Scientist: The target is a WXG100 family type VII secretion target from Lachnotalea sp. AF33-28, possibly just one domain of it, and the binder is a nanobody.

The target sequence is MTGEEIDREYQRAAMRAEELESLAAGLRRLSGEEYESALSDIRCAWRGESAQQYLRRANELSQEIMHCSAELLMSAQSLRAEAAAVRDAKKRAAVRAN

The starting nanobody is QVQLVESGGGLVQAGGSLRLSCAASGSISSINVMGWYRQAPGKQRELVATITSDGIPEYADSVKGRFTISRDNAKNTVYLQMNSLKPEDTAVYYCRHLERRGGRTSGYWGQGTQVTVSS

Structure prediction before any mutation:
Amino acid sequence: MTGEEIDREYQRAAMRAEELESLAAGLRRLSGEEYESALSDIRCAWRGESAQQYLRRANELSQEIMHCSAELLMSAQSLRAEAAAVRDAKKRAAVRAN
Amino acid sequence: QVQLVESGGGLVQAGGSLRLSCAASGSISSINVMGWYRQAPGKQRELVATITSDGIPEYADSVKGRFTISRDNAKNTVYLQMNSLKPEDTAVYYCRHLERRGGRTSGYWGQGTQVTVSS
Repeated sequence: MTGEEIDREYQRAAMRAEELESLAAGLRRLSGEEYESALSDIRCAWRGESAQQYLRRANELSQEIMHCSAELLMSAQSLRAEAAAVRDAKKRAAVRAN
Repeated sequence: QVQLVESGGGLVQAGGSLRLSCAASGSISSINVMGWYRQAPGKQRELVATITSDGIPEYADSVKGRFTISRDNAKNTVYLQMNSLKPEDTAVYYCRHLERRGGRTSGYWGQGTQVTVSS
């Protein structure tokens, strides 16, 4: 396997990791400023026990979304780390063979 | 487990700068995301910035261009440089460490550090 082929294999894994990172960013935006702004509007306009229960559930959902975003980032990091290790091992093996 | 110690909060004039630090100690997985959240009075805790252990940062739209997250993996410390501070940045800032070990995800929060920006 040539050095160019080893690098191309690594680059394909990096592309997969970028896809995961893009999904994580999308999830983060979903629970970001627009979500908080909507909850702020609800706090101003709606009071009582029902309003508090709704806001509590919305906070739980926001935290769940942020957790999923972090999971995707960690999966992307794991993919990159594994791909880098494979690339380095293959390059070391190629040097020793020469 | 992981322990988080935050520092660097305080009172600052609008337009000023602060640098927050969060040192992580204990048994730390190499697969992790660290970052900062903030909570203003009467609002929900919101994401400010995150950074992966391999150095990829992400920012909330409200802080892009003004805040910079970085980390020093030798010290297991994450930093938040906050420039051009505005009164709406006033909040308790919390460090978060989220890590994966053997397929299991664990999350840790710091105690929080107060940032107050006066006009």

Numbering runs sequentially along each chain, with no antibody scheme. Where is the site?

Colleague: On the target's helices, where nonpolar M66, A70, L73 and M74 lie among polar H67, E71, S75 and Q77. The nanobody's CDR1 and CDR2 meet the Q77 end, CDR3 covers H67 to S75, and the framework reaches R28, E36, L39, N59 and M66. Nothing here is measured: structures and effects on binding are all model predictions. Each design is built on, and compared with, the best so far, called the baseline.

Scientist: Take the nanobody swaps S to Q at position 53 and E to L at position 99.

Colleague: S53 in CDR2 hydrogen-bonds to the target's Q77, and E99 in CDR3 grazes its M74. Predicted binding is weaker. The model cannot place this design reliably, so its contacts are unknown. Glutamine may be too long to keep serine's bond, though either swap could be responsible.

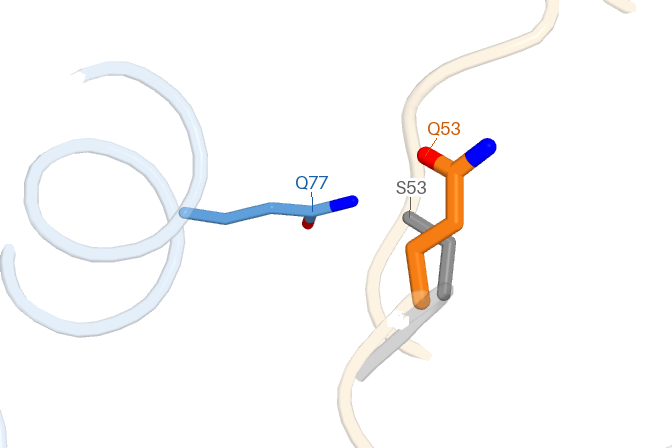
S to Q at position 53 beside target Q77, with the old side chain gray, the new one orange and target residues blue. The close-ups each come from a single predicted structure, whose polar contacts are dashed; the text goes by what most predictions agree on, which may be fewer bonds.

Scientist: In CDR1, I31 rests against the target's M74 and Q77, and V33 against its L73. What about I to S at position 31 with V to W at position 33?

Colleague: That is a poorer predicted binder, with no dependable placement. Serine offers less nonpolar surface, and tryptophan may crowd the helix.

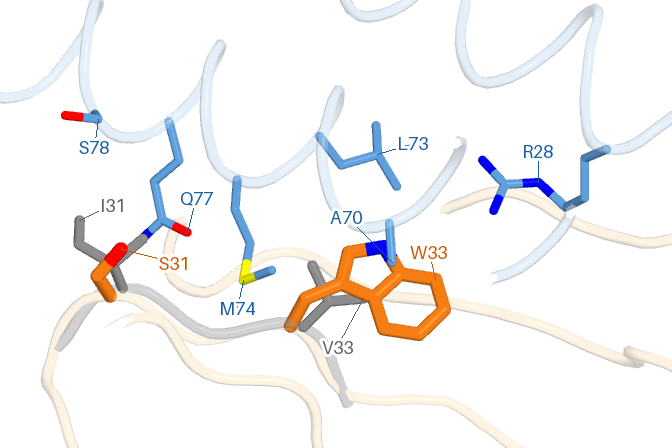
I to S at position 31 and V to W at position 33, near target L73, M74 and Q77.

Scientist: And I to E at position 56 with L to R at position 98?

Colleague: I56 in CDR2 brushes the target's E21 and R80, while L98 in CDR3 lies on its A70 and M74. The pair is predicted to diminish binding. The binding arrangement is uncertain, but arginine would bring a charge onto a nonpolar patch, where shedding water is costly.

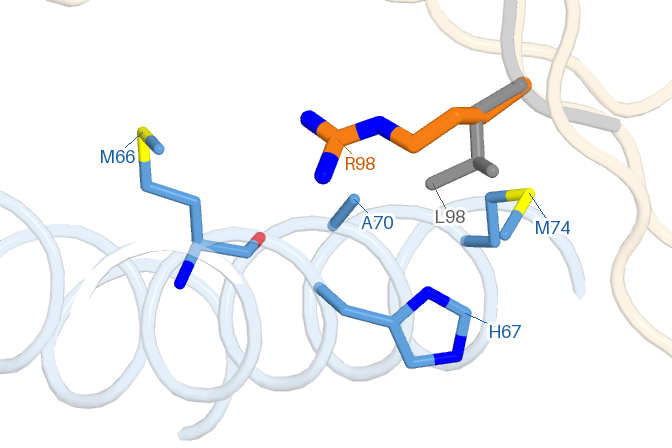
L to R at position 98, near target A70 and M74.

Scientist: Suppose I to Y at position 31, over the target's M74, comes with E to K at position 58, a CDR2 residue touching the target's R28.

Colleague: The modelled interface deteriorates, and no clear pose emerges. Lysine could repel R28, or the tyrosine ring could be too large.

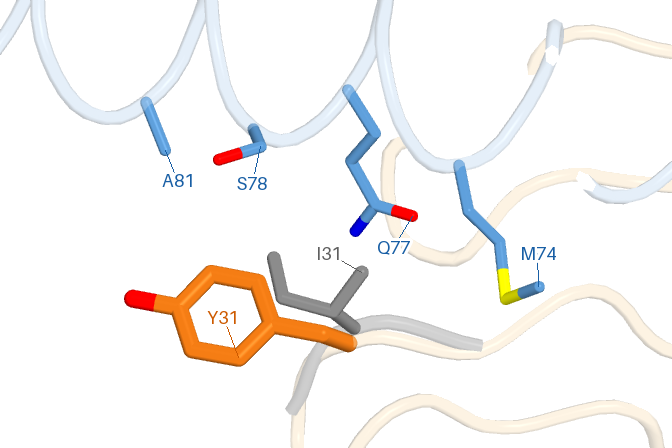
I to Y at position 31, near target M74, Q77 and S78.

Scientist: At those same contacts, how about I to F at position 31 and E to D at position 58?

Colleague: Predicted binding is again weaker, with the pose unresolved. Aspartate keeps the negative charge, so charge reversal cannot explain this one. Aromatic bulk at 31 is a shared suspect.

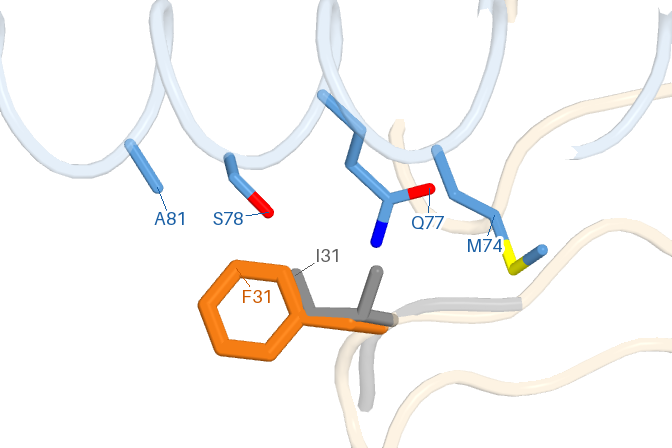
I to F at position 31, near target M74, Q77 and S78.

Scientist: What happens with T to Y at position 50 and R to Y at position 100?

Colleague: T50 in CDR2 only skims the target's L73. R100 in CDR3 forms a salt bridge with its E71, hydrogen-bonds to the E71 backbone and S75, and leans on M74 and S75. This design is a poorer predicted binder. Its placement is unreliable, but tyrosine cannot form a salt bridge, which may contribute.

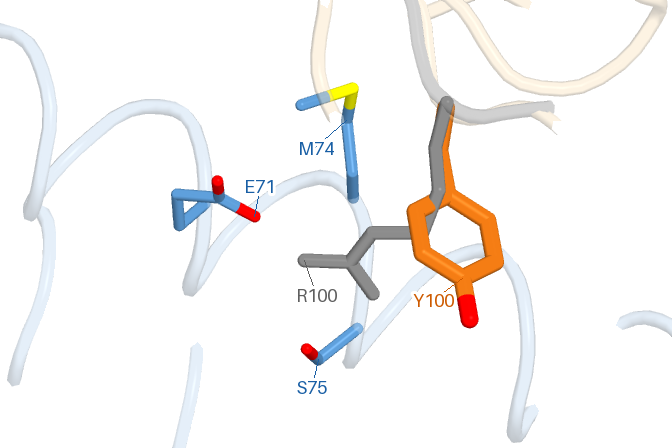
R to Y at position 100, near target E71, M74 and S75.

Scientist: Consider I to W at position 31, against the target's M74 and Q77, plus T to N at position 105.

Colleague: T105 in CDR3 sits against the target's H67 and E71, hydrogen-bonding to the latter. Together the swaps are predicted to diminish binding, and the model settles on no pose. Asparagine can still donate a hydrogen bond, so I suspect the bulky tryptophan more.

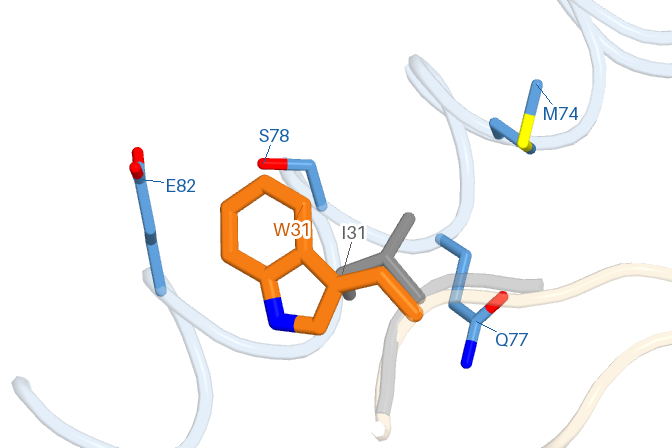
I to W at position 31, near target M74, Q77 and S78.

Scientist: What if both become tyrosine, I to Y at position 31 by the target's M74 and T to Y at position 105 by its H67 and E71?

Colleague: The modelled interface deteriorates, leaving the contacts undetermined. Both swaps put a large ring where a compact, branched side chain meets the helix, so crowding is plausible.

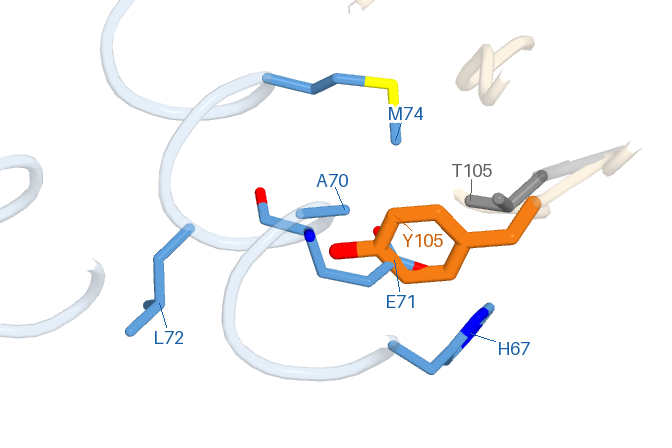
T to Y at position 105, near target H67, E71 and M74.

Scientist: Now I to N at position 31 and T to D at position 50. The old residues touch the target's M74 and Q77, and faintly L73, respectively.

Colleague: Predicted binding comes out weaker, without a trustworthy pose. Asparagine may cover methionine poorly, and aspartate would put a charge beside leucine.

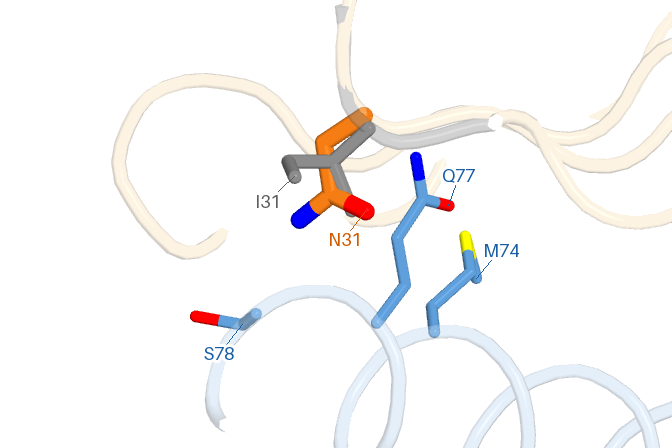
I to N at position 31, near target M74, Q77 and S78.

Scientist: How does E to Y at position 58, next to the target's R28, fare with R to N at position 100, the partner of its E71 and S75?

Colleague: It makes a poorer predicted binder that the model cannot dock convincingly. Asparagine lacks arginine's reach and charge, although the ring at 58 might also interfere.

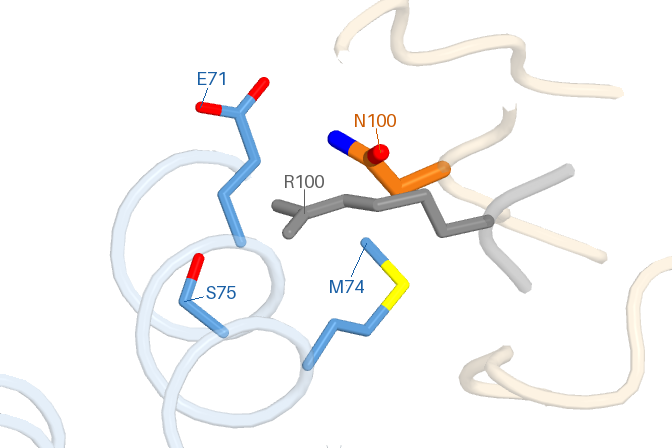
R to N at position 100, near target E71, M74 and S75.

Scientist: Take T to L at position 50, at the edge of the target's L73, with T to N at position 105, which contacts its H67 and E71.

Colleague: Predicted binding is about unchanged, so the baseline stays. L50 nestles against A70 and L73, while N105 keeps the bond to E71 but loses threonine's close packing. Elsewhere, the nanobody's N32 gains a backbone bond to Q77, T52 meets L73 and I56 meets E21. However, S30 loses its backbone bond to Q77, Q44 leaves N59, and R100 releases the E71 backbone. Gains and losses seem to cancel. Asparagine at 105 looks tolerable, which adds to the suspicion of the earlier tryptophan at 31.

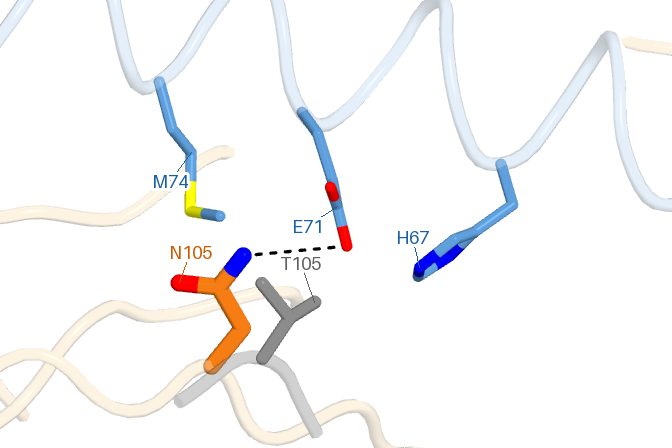
T to N at position 105, near target H67, E71 and M74.

Scientist: And N to L at position 32 with T to R at position 105?

Colleague: N32 in CDR1 lightly touches the target's M74 and Q77, and T105 bonds to its E71. The modelled interface deteriorates, and the nanobody's placement is unclear. Arginine might seem a natural partner for E71, but it may be too long here, and R100 already supplies a positive charge.

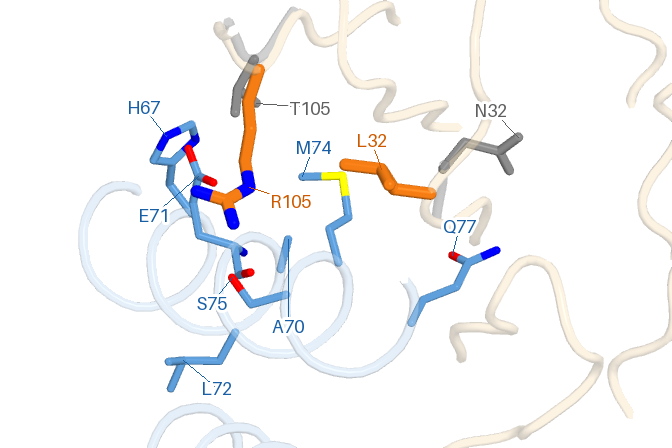
N to L at position 32 and T to R at position 105, near target H67, E71, M74 and Q77.

Scientist: What about two serines, I to S at position 56, near the target's E21 and R80, and R to S at position 100, which grips its E71 and S75?

Colleague: They are predicted to diminish binding. There is no reliable structure to inspect, but serine is probably too short to bridge E71 and S75.

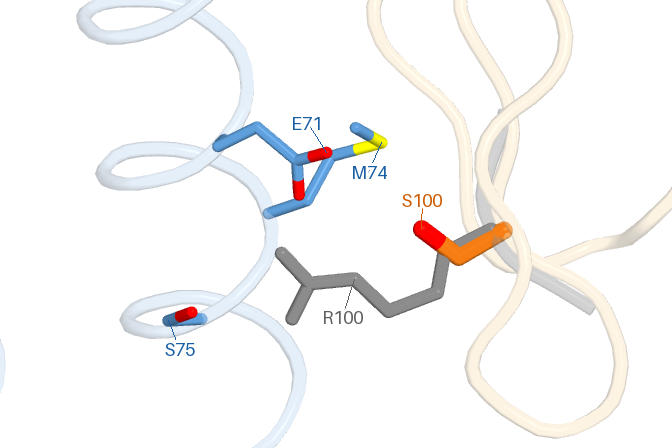
R to S at position 100, near target E71, M74 and S75.

Scientist: Suppose the arginine moves: L to R at position 98, over the target's A70 and M74, and R to T at position 100, by its E71 and S75.

Colleague: Predicted binding is weaker, and the pose is uncertain. Net charge is preserved, so its location, or the loss of leucine's nonpolar contact, probably matters.

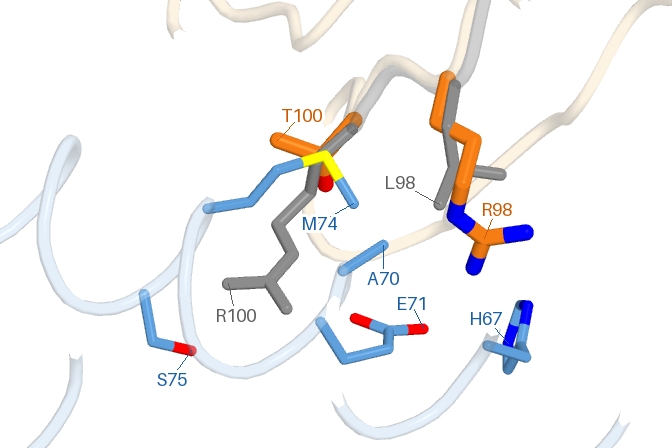
L to R at position 98 and R to T at position 100, near target A70, E71, M74 and S75.

Scientist: How about I to P at position 31, on the target's M74 and Q77, with I to V at position 56, on the fringe of its E21 and R80?

Colleague: This is a better predicted binder and becomes the baseline. P31 keeps both contacts, V56 just brushes E21, and the nanobody's S30 loses its backbone bond to Q77. The contacts don't explain the gain. Proline is compact and nonpolar and may stiffen CDR1, but valine's share is unknown.

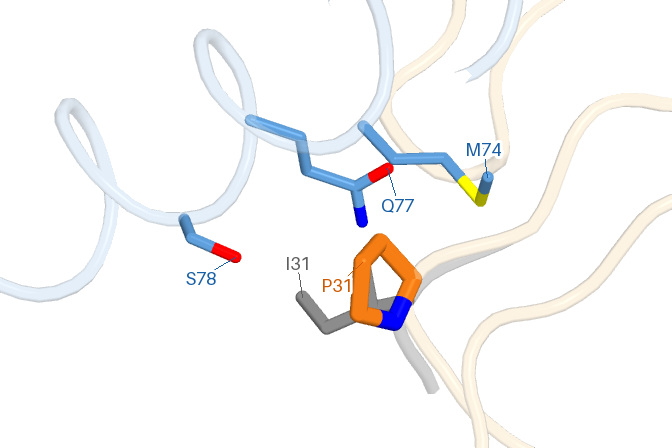
I to P at position 31, near target M74, Q77 and S78.

Scientist: With P31 and V56 in place, what of N to T at position 32 and T to K at position 105?

Colleague: N32 still skims the target's M74 and Q77. T105 bonds to its E71 and now touches M74 as well as H67. Predicted binding is much weaker, with no credible pose. A long, positive side chain may again fit badly at 105, though both such designs also replace N32, which could help shape CDR1.

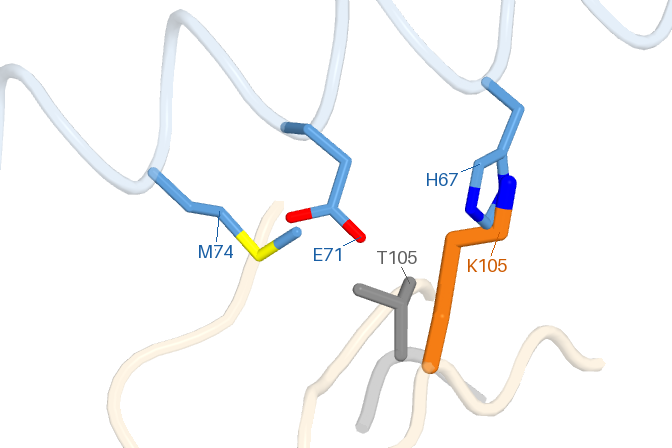
T to K at position 105, near target H67, E71 and M74.

Scientist: Consider L to F at position 98 and E to L at position 99.

Colleague: In this baseline, L98 rests on the target's A70, and E99 grazes its M74. The pair is predicted to boost binding and is carried forward. F98 spans H67 and A70, while L99 remains marginal. The nanobody's R96 gains a hydrogen bond to Q63 and T105 a backbone bond to H67, although Y37 loses contact with M66. The ring plausibly covers more helix, but the swaps aren't separated. L99's presence here also makes glutamine at 53 the likelier problem in the first design.

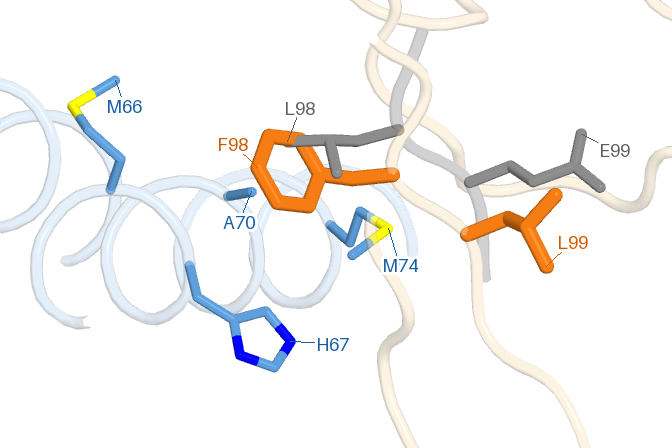
L to F at position 98 and E to L at position 99, near target H67, A70 and M74.

Scientist: And T to N at position 50 with E to G at position 58?

Colleague: T50 now has no consistent contact with the target, and E58 lies against its R28. The modelled interface improves greatly, giving a new baseline. N50 only brushes M66 and L73, and G58 only brushes R28. Elsewhere, the nanobody's V33 extends to A70 and M74, and S30 hydrogen-bonds to Q77. The new residues' own contacts explain little. Removing the side chain at 58 may let the nanobody settle closer, which would fit the results with lysine, aspartate and tyrosine there, but N50 could contribute too.

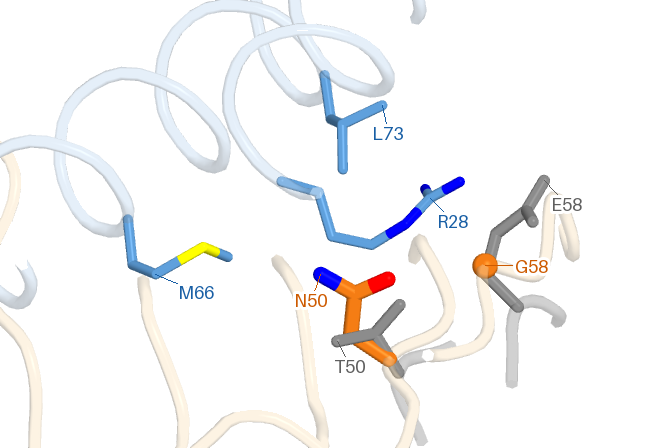
T to N at position 50 and E to G at position 58, near target R28, M66 and L73.

Scientist: Which design is best overall?

Colleague: That last one, carrying P31, N50, V56, G58, F98 and L99. It is a far better predicted binder than the start, though confidence in its interface is only moderate.

Its sequence is QVQLVESGGGLVQAGGSLRLSCAASGSISSPNVMGWYRQAPGKQRELVANITSDGVPGYADSVKGRFTISRDNAKNTVYLQMNSLKPEDTAVYYCRHFLRRGGRTSGYWGQGTQVTVSS

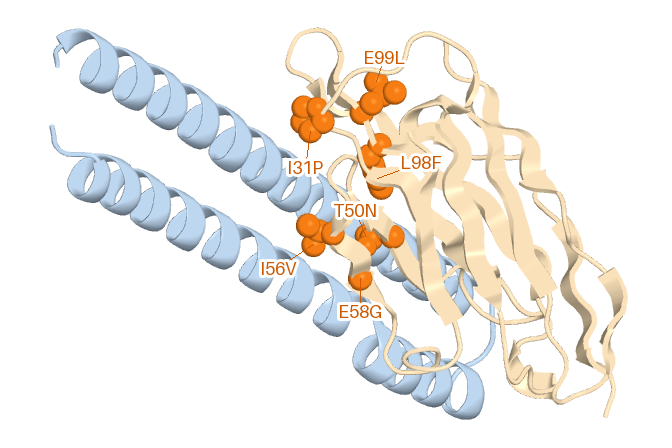
The whole final complex, with the target pale blue, the nanobody pale orange and side chains that differ from the start as orange spheres.

Scientist: So what does this target want from a binder?

Colleague: The predictions favor nonpolar cover for its A70, L73 and M74, with hydrogen bonds around that patch. On the nanobody, that means compact P31 and V33, and a ring at 98 over the target's H67 and A70. S30, S53 and D54 bond to the target's Q77, R96 to its Q63, and R100 to its S75 and E71 backbone. Position 105 suits a small polar residue. Framework Y37, K43, Q44 and L47 extend the interface, and glycine at 58 with asparagine at 50 is favored beside the target's R28 and L73.

Because the swaps all come in pairs, the cautions are inferences. The predictions argue against aromatic or polar residues at 31, arginine at 98, replacing R100, and long or bulky side chains at 105. They also give no reason to insist on an acidic residue at 58 just because the target's R28 is nearby.